# Substitutions in a minibinder against a helix-turn-helix regulator

The target was a helix-turn-helix transcriptional regulator from Alphaproteobacteria: MAAYKYVGCGLDNVIIKGVAFVVDDHGKKVVQIPNINGLHRAIASSILNRKSGMKGQELRFLRTEMGMTQAEMATLVHRTPLAISRWERGEQPIAGNAEALIRLHAAEQLGIRIEASVQELSAACVPSANKVEIEIDGSNPRNYRPLAMAA

The starting design was a 94-residue minibinder: MSEEELREIIEEMARAFRRAGELKDLRPDSDSPIPYPVPIPSDEYDRKLDEIDRHFSELLASPEFSEEEKRELRRRYISYGRQYVGINPSRFFD

Here is the predicted structure of the unmutated complex.
Amino acid sequence: MAAYKYVGCGLDNVIIKGVAFVVDDHGKKVVQIPNINGLHRAIASSILNRKSGMKGQELRFLRTEMGMTQAEMATLVHRTPLAISRWERGEQPIAGNAEALIRLHAAEQLGIRIEASVQELSAACVPSANKVEIEIDGSNPRNYRPLAMAA
Amino acid sequence: MSEEELREIIEEMARAFRRAGELKDLRPDSDSPIPYPVPIPSDEYDRKLDEIDRHFSELLASPEFSEEEKRELRRRYISYGRQYVGINPSRFFD
Repeated sequence: MAAYKYVGCGLDNVIIKGVAFVVDDHGKKVVQIPNINGLHRAIASSILNRKSGMKGQELRFLRTEMGMTQAEMATLVHRTPLAISRWERGEQPIAGNAEALIRLHAAEQLGIRIEASVQELSAACVPSANKVEIEIDGSNPRNYRPLAMAA
Repeated sequence: MSEEELREIIEEMARAFRRAGELKDLRPDSDSPIPYPVPIPSDEYDRKLDEIDRHFSELLASPEFSEEEKRELRRRYISYGRQYVGINPSRFFD
């Protein structure tokens, strides 16, 4: 089953498995990603349910999916817009209590279920140097789903 | 702003993106290890996107929308832009 690195969301860690190809007007195979908004929802669900802290690019992804400016997010977590910008660029680690609140808010705004208890969520929001891939089952575009993540 | 008025604005935005998407032509990204379709530029396609961006900028600058209504407009803009034209116009969110 083909694996495709999806960069259209602004993340460098998203892999879609089972994608379809079509032949374009010039005879070349291109990947087909129908229901792109469903794919973005699956990506968000993977981030919100991960057992380790999110990276700055993932914070920016969630914020834009929610339609929030950096100033609006700063208000949510009682920080400045510059602090949000620094988190998103990876210049400072995201504060764990802010991340937990952001995950809960994103889950509510995007209609995504967080499986963890509040205590489990708090424990997950710890900065990590490890790069975590987001793997999505792309074989059924009507229902993109996160694949099991490595712990 | 009433919910009906916001819904009509959102539906107009969706129609504008759908029509712009009908103008795009797709080709593989030749610089990518795994190609995906990208729009082929044309003057008409670019003008249509600029019109959408200008109108959206005016909506966001308007004092008649609440903060929550502006968030909904931004969510719809990115959703429809991705759906119909494949562009992620994140510049409005910084």

All structures and binding outcomes here were computational predictions, not measurements.

The site centred on the target's helical stretch from Arg60 to Met66, the following loop and Glu72, together with Ile36, Asn37 and His40. From the binder's third helix, Arg71 and Arg74 paired with target Glu72, and Arg82 with target Glu65. The binder's terminal Asp94 met target Arg60 and Arg63, while a proline-rich binder loop lay against the target's strands.

## Arginine 27 to lysine and arginine 74 to histidine

Changing arginine 27 to lysine and arginine 74 to histidine made the modelled interaction far weaker. Loop residue Arg27 had only grazed target Asp24, whereas Arg74 had paired with target Glu72 and hydrogen-bonded to the Gly67 backbone. The variant could not be placed reliably. A shorter, mostly neutral histidine probably could not keep those bonds, though neither substitution was tested alone.

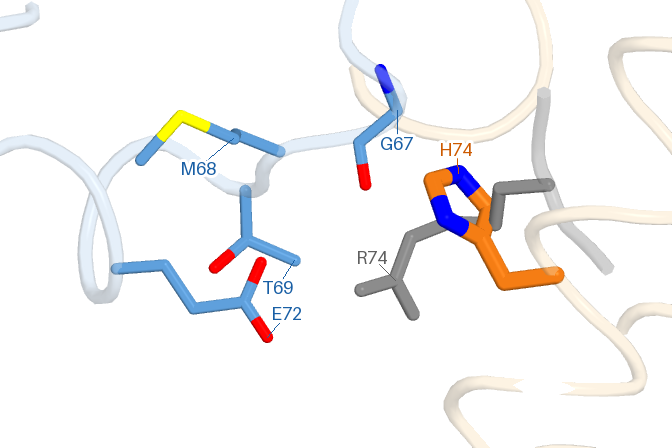
Arginine 74 (gray) to histidine (orange), with target Gly67, Met68, Thr69 and Glu72 in blue. Only one of the repeated predictions is pictured each time, with dashes for its possible hydrogen bonds; the text follows the consensus of the predictions, so the two can differ.

## Glycine 81 to alanine

With glycine 81 changed to alanine, the modelled interaction grew stronger, and this variant became the current lead. Neither residue, in the third helix, touched the target consistently. The binder shifted, gaining a hydrogen bond from Asn88 to the backbone of target Cys9, while its proline-rich loop lost contacts with target Val30 and Val31. Alanine may have steadied the helix, an indirect effect that the contacts could not establish.

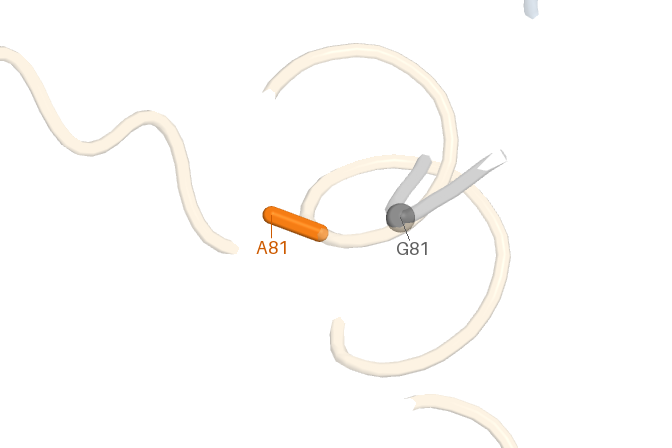
Glycine 81 to alanine, with no target residue near enough to draw.

## Aspartate 94 to arginine

Taking aspartate 94 to arginine greatly weakened the modelled interaction. Salt bridges to target Arg60 and Arg63 gave way to glancing contacts with Arg60 and Gln70. The binder moved, losing hydrogen bonds from Ser90 to target Arg60 and from Phe93 to target Gln70. A positive side chain probably suited this basic patch poorly.

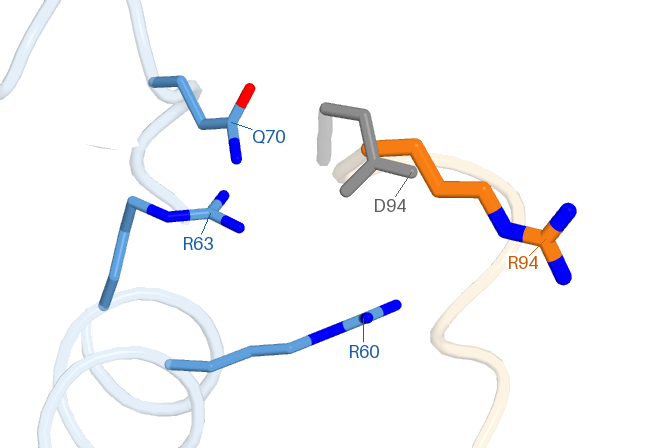
Aspartate 94 to arginine, beside target Arg60, Arg63 and Gln70.

## Arginine 71 to glutamate

The substitution of arginine 71 to glutamate left the modelled interaction much weaker. In the third helix, Arg71 had rested against target Gly67 and formed a salt bridge with Glu72. No dependable binding arrangement emerged for the variant, plausibly because attraction to Glu72 had become repulsion.

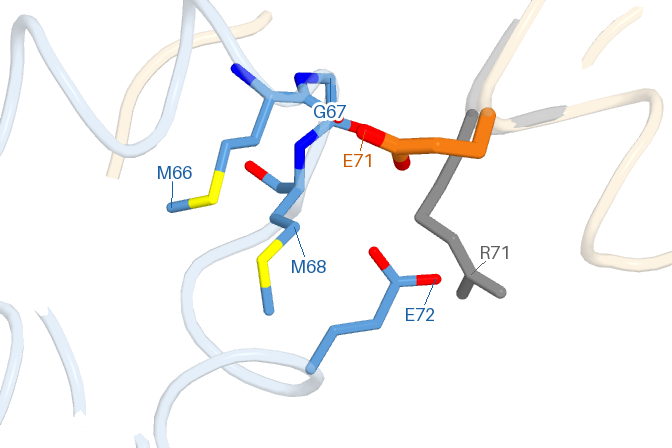
Arginine 71 to glutamate, overlaid on the earlier design's pose, with target Met66, Gly67, Met68 and Glu72.

## Serine 30 to valine and phenylalanine 93 to serine

Combining serine 30 to valine with phenylalanine 93 to serine sharply weakened the modelled interaction. Loop residue Ser30 had made no lasting contact. In the tail, Phe93 had lain against target Thr64 and Gly67, its backbone bonding to Arg63 and Gln70. The variant's placement was uncertain. Losing the aromatic ring seemed the likelier cause, but the pair could not separate the effects.

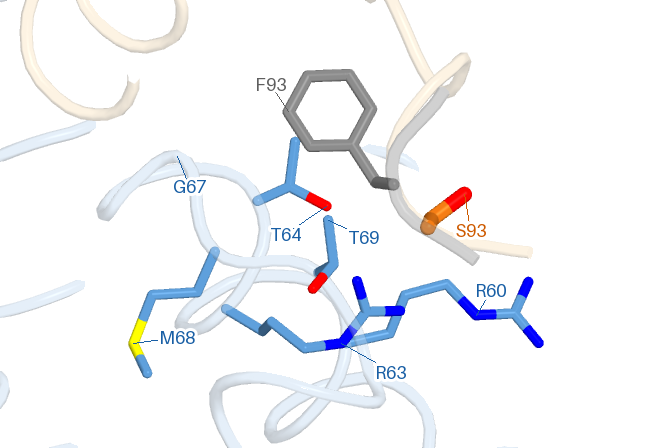
Phenylalanine 93 to serine, with target residues including Arg63, Thr64 and Gly67.

## Glutamate 67 to valine

Changing glutamate 67 to valine left the modelled interaction about the same, and the current lead stayed. Glu67, in the third helix, had sat near the like charge of target Glu72, which valine only brushed. Binder Arg71 gained packing against target Met68, but neither this nor removing the charge brought a clear benefit.

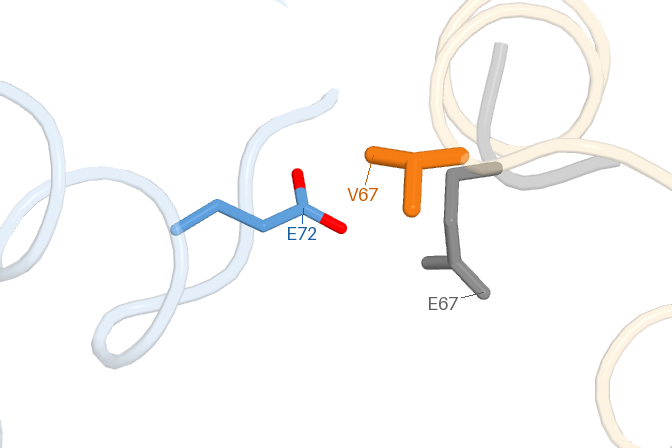
Glutamate 67 to valine, near target Glu72.

## Isoleucine 78 to tyrosine

When isoleucine 78 went to tyrosine, the modelled interaction became far weaker. Ile78, in the third helix, had scarcely reached target Thr64, so there was little contact to lose. The variant gave no trustworthy complex; perhaps the bulky, rigid ring did not fit between the helices.

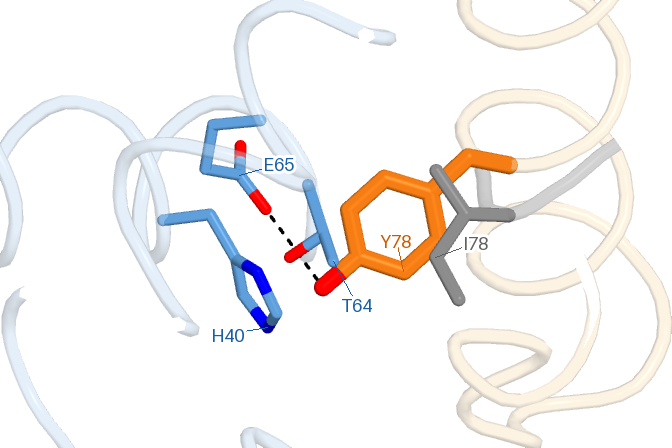
Isoleucine 78 to tyrosine, with target His40, Thr64 and Glu65.

## Isoleucine 78 to lysine

Taking isoleucine 78 to lysine strengthened the modelled interaction, and Lys78 joined Ala81 in the current lead. Where isoleucine had skimmed target Thr64, lysine hydrogen-bonded to it, formed a salt bridge with Glu65 and packed against both. Binder Arg82 also gained contact with target Ile36. A flexible, positive side chain apparently suited this polar spot better than isoleucine or tyrosine.

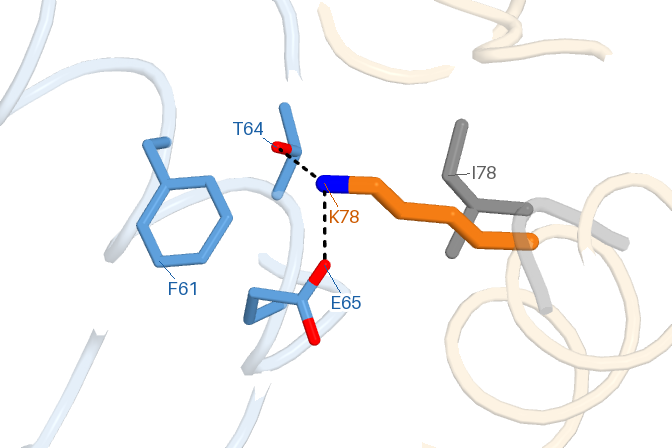
Isoleucine 78 to lysine, with target Phe61, Thr64 and Glu65.

## Phenylalanine 92 to glutamine

The variant carrying phenylalanine 92 to glutamine had a weaker modelled interaction. Phe92 had only lightly touched target Thr69, and glutamine found no steady partner. Its neighbour Phe93 lost a backbone hydrogen bond to target Gln70, suggesting that the ring had helped position the binder's tail.

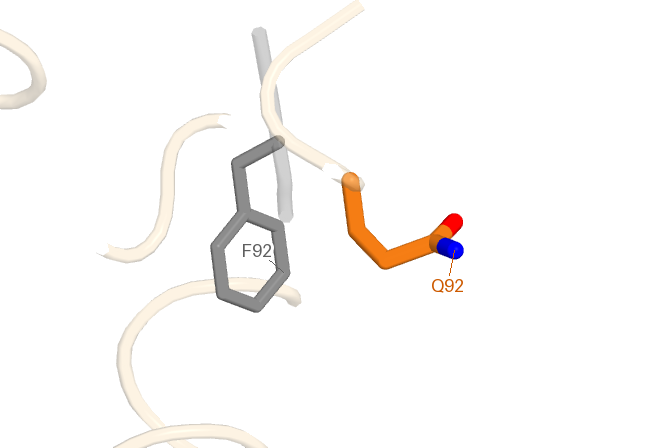
Phenylalanine 92 to glutamine, with the old binder overlaid on the new pose and no target residue near enough to draw.

## Arginine 75 to tyrosine and aspartate 94 to asparagine

Together, arginine 75 to tyrosine and aspartate 94 to asparagine made the modelled interaction much weaker. From the third helix, Arg75 had packed against target Met66 and bonded to its backbone, while Asp94 had bridged target Arg60 and Arg63. The variant had no convincing placement. Neutral asparagine cannot form salt bridges, but either substitution could have been responsible.

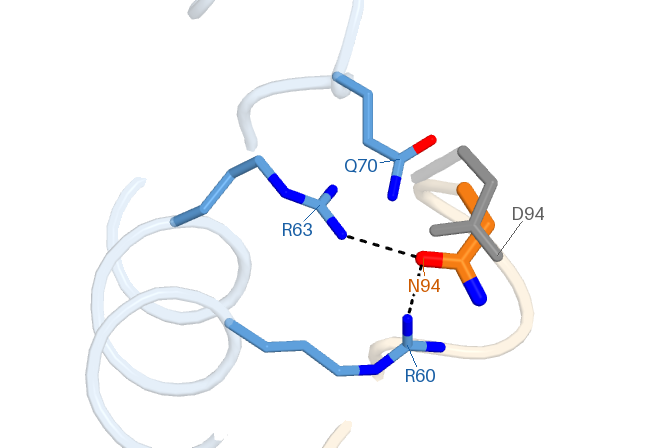
Aspartate 94 to asparagine, beside target Arg60, Arg63 and Gln70.

## Glutamine 83 to glutamate and asparagine 88 to serine

Pairing glutamine 83 to glutamate with asparagine 88 to serine greatly weakened the modelled interaction. Helical Gln83 had grazed target Ile36 and Asn37, and loop residue Asn88 had bonded to the backbone of target Cys9. Serine may have been too short, or the added charge unfavourable; without a reliable complex, the cause stayed open.

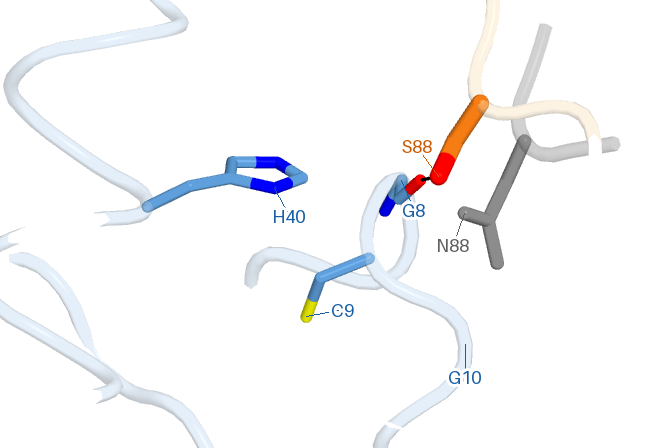
Asparagine 88 to serine, with target Gly8, Cys9, Gly10 and His40.

## Proline 33 to asparagine and arginine 71 to alanine

With proline 33 changed to asparagine and arginine 71 to alanine, the modelled interaction became far weaker. Loop residue Pro33 had no regular target partner, whereas alanine removed the side chain that had engaged target Gly67 and Glu72. The binder's position became uncertain. Loss of Arg71 was the likelier explanation, consistent with the earlier glutamate variant.

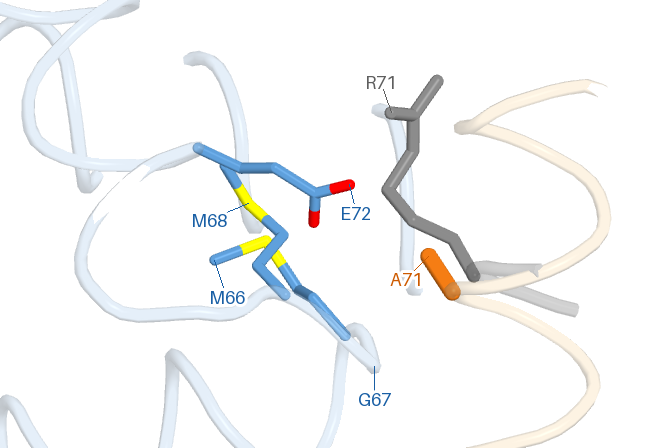
Arginine 71 to alanine, overlaid on the earlier design's pose, with target Met66, Gly67, Met68 and Glu72.

## Glutamate 67 to valine and serine 79 to glutamine

Combining glutamate 67 to valine with serine 79 to glutamine gave a stronger modelled interaction, and both entered the current lead. Valine removed the like charge near target Glu72. Further along the third helix, Gln79 packed against target Asn37, where serine had made a hydrogen bond. Binder Arg74 and Arg75 lost their hydrogen bonds to the target backbone, so the contacts did not readily explain the gain. Valine alone had made little difference in an earlier lead, but glutamine was never tested separately, leaving the credit with the pair.

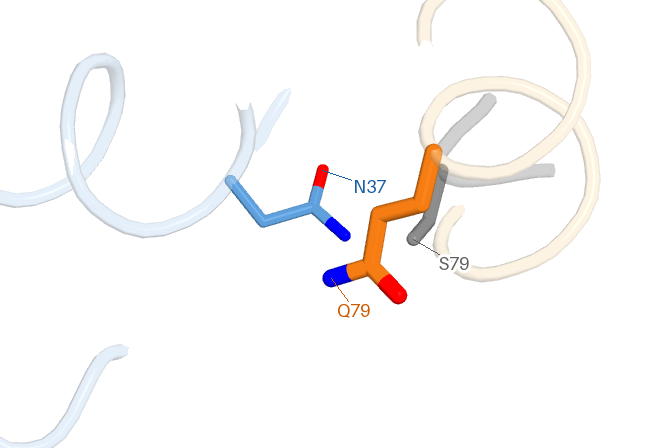
Serine 79 to glutamine, beside target Asn37.

## Aspartate 94 to arginine in the current lead

In this background, aspartate 94 to arginine made the modelled interaction weaker. The salt bridges to target Arg60 and Arg63 again disappeared, leaving faint contacts with Thr69 and Gln70. Binder Arg74 recovered its hydrogen bond to target Gly67, which apparently did not compensate.

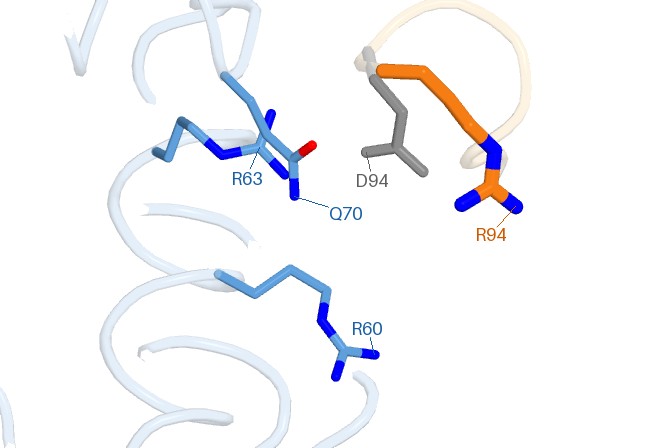
Aspartate 94 to arginine, with target Arg60, Arg63 and Gln70.

## Arginine 18 to tyrosine and aspartate 94 to arginine

Changing arginine 18 to tyrosine alongside aspartate 94 to arginine weakened the modelled interaction severely. Position 18, in the binder's first helix, made no persistent contact before or after. Arg94 again forfeited the terminal salt bridges, and the binder shifted. The drop exceeded that for Arg94 alone, hinting at an indirect effect of tyrosine.

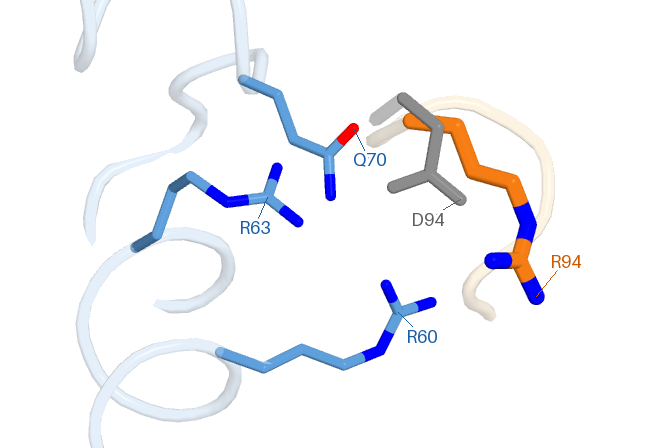
Aspartate 94 to arginine, near target Arg60, Arg63 and Gln70.

## Lysine 48 to alanine and arginine 82 to glutamine

The variant with lysine 48 to alanine and arginine 82 to glutamine had a far weaker modelled interaction. Lys48, in the second helix, had lacked steady target contacts. Arg82 had packed against target Ile36 and His40, hydrogen-bonded to Asn37 and His40, and paired with Glu65. No reliable complex emerged. Shorter, uncharged glutamine probably could not sustain that network, although an effect of Ala48 was not excluded.

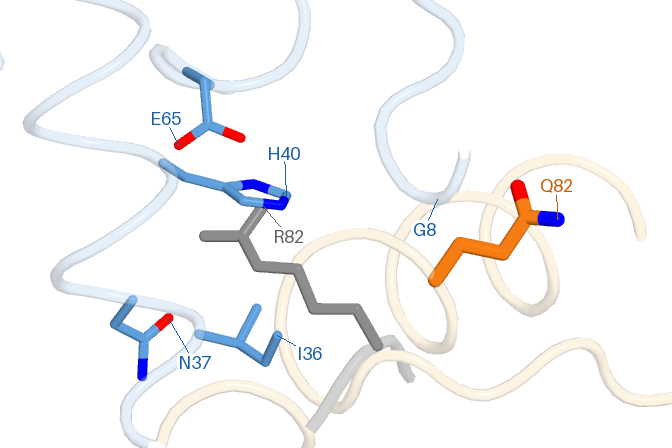
Arginine 82 to glutamine, with target Gly8, Ile36, Asn37, His40 and Glu65.

## Proline 33 to asparagine

On its own, proline 33 to asparagine left the modelled interaction essentially unchanged and was not kept. Neither loop residue engaged the target consistently. This supported attributing the earlier double variant's decline to the loss of Arg71, although the lead had since changed.

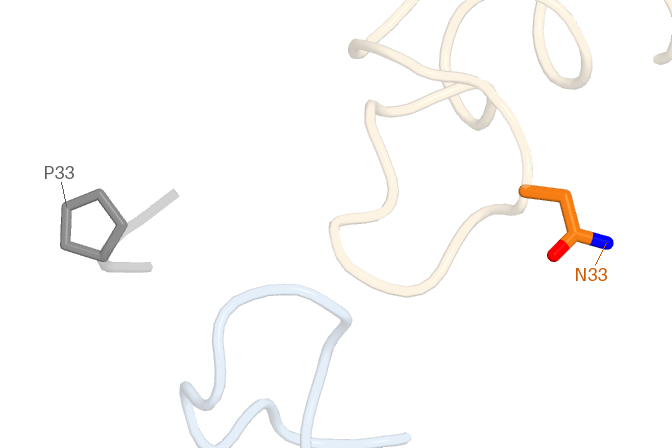
Proline 33 to asparagine, with the old binder overlaid on the new pose and no target residue within drawing range.

## The final design and what the target wants

The best design carried glutamate 67 to valine, isoleucine 78 to lysine, serine 79 to glutamine and glycine 81 to alanine, all in the third helix. Its modelled interaction was far stronger than the starting design's, and its interface was predicted with confidence.

Its sequence was: MSEEELREIIEEMARAFRRAGELKDLRPDSDSPIPYPVPIPSDEYDRKLDEIDRHFSELLASPEFSVEEKRELRRRYKQYARQYVGINPSRFFD

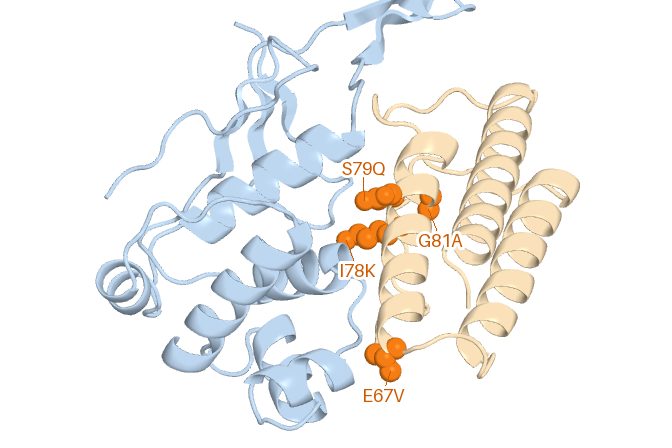
The final complex, with the target pale blue, the binder pale orange and the substituted side chains as orange spheres.

The predictions favoured a binder helix presenting long, positive side chains: Arg71 and Arg74 toward target Glu72, Lys78 and Arg82 toward target Glu65, and Arg75 against target Met66. Single substitutions supported this at positions 71 and 78; the others rested on contacts and paired changes. Alanine was preferred to glycine at 81, and Val67 and Gln79 were favoured together.

Beyond the helix, the favoured binder kept Asn88 against target Cys9, aromatic rings at 92 and 93, and a negative Asp94 facing target Arg60 and Arg63. The predictions argued against reversing the charge at binder position 71 or 94, placing tyrosine at 78, or trading the tail's phenylalanines for smaller polar residues.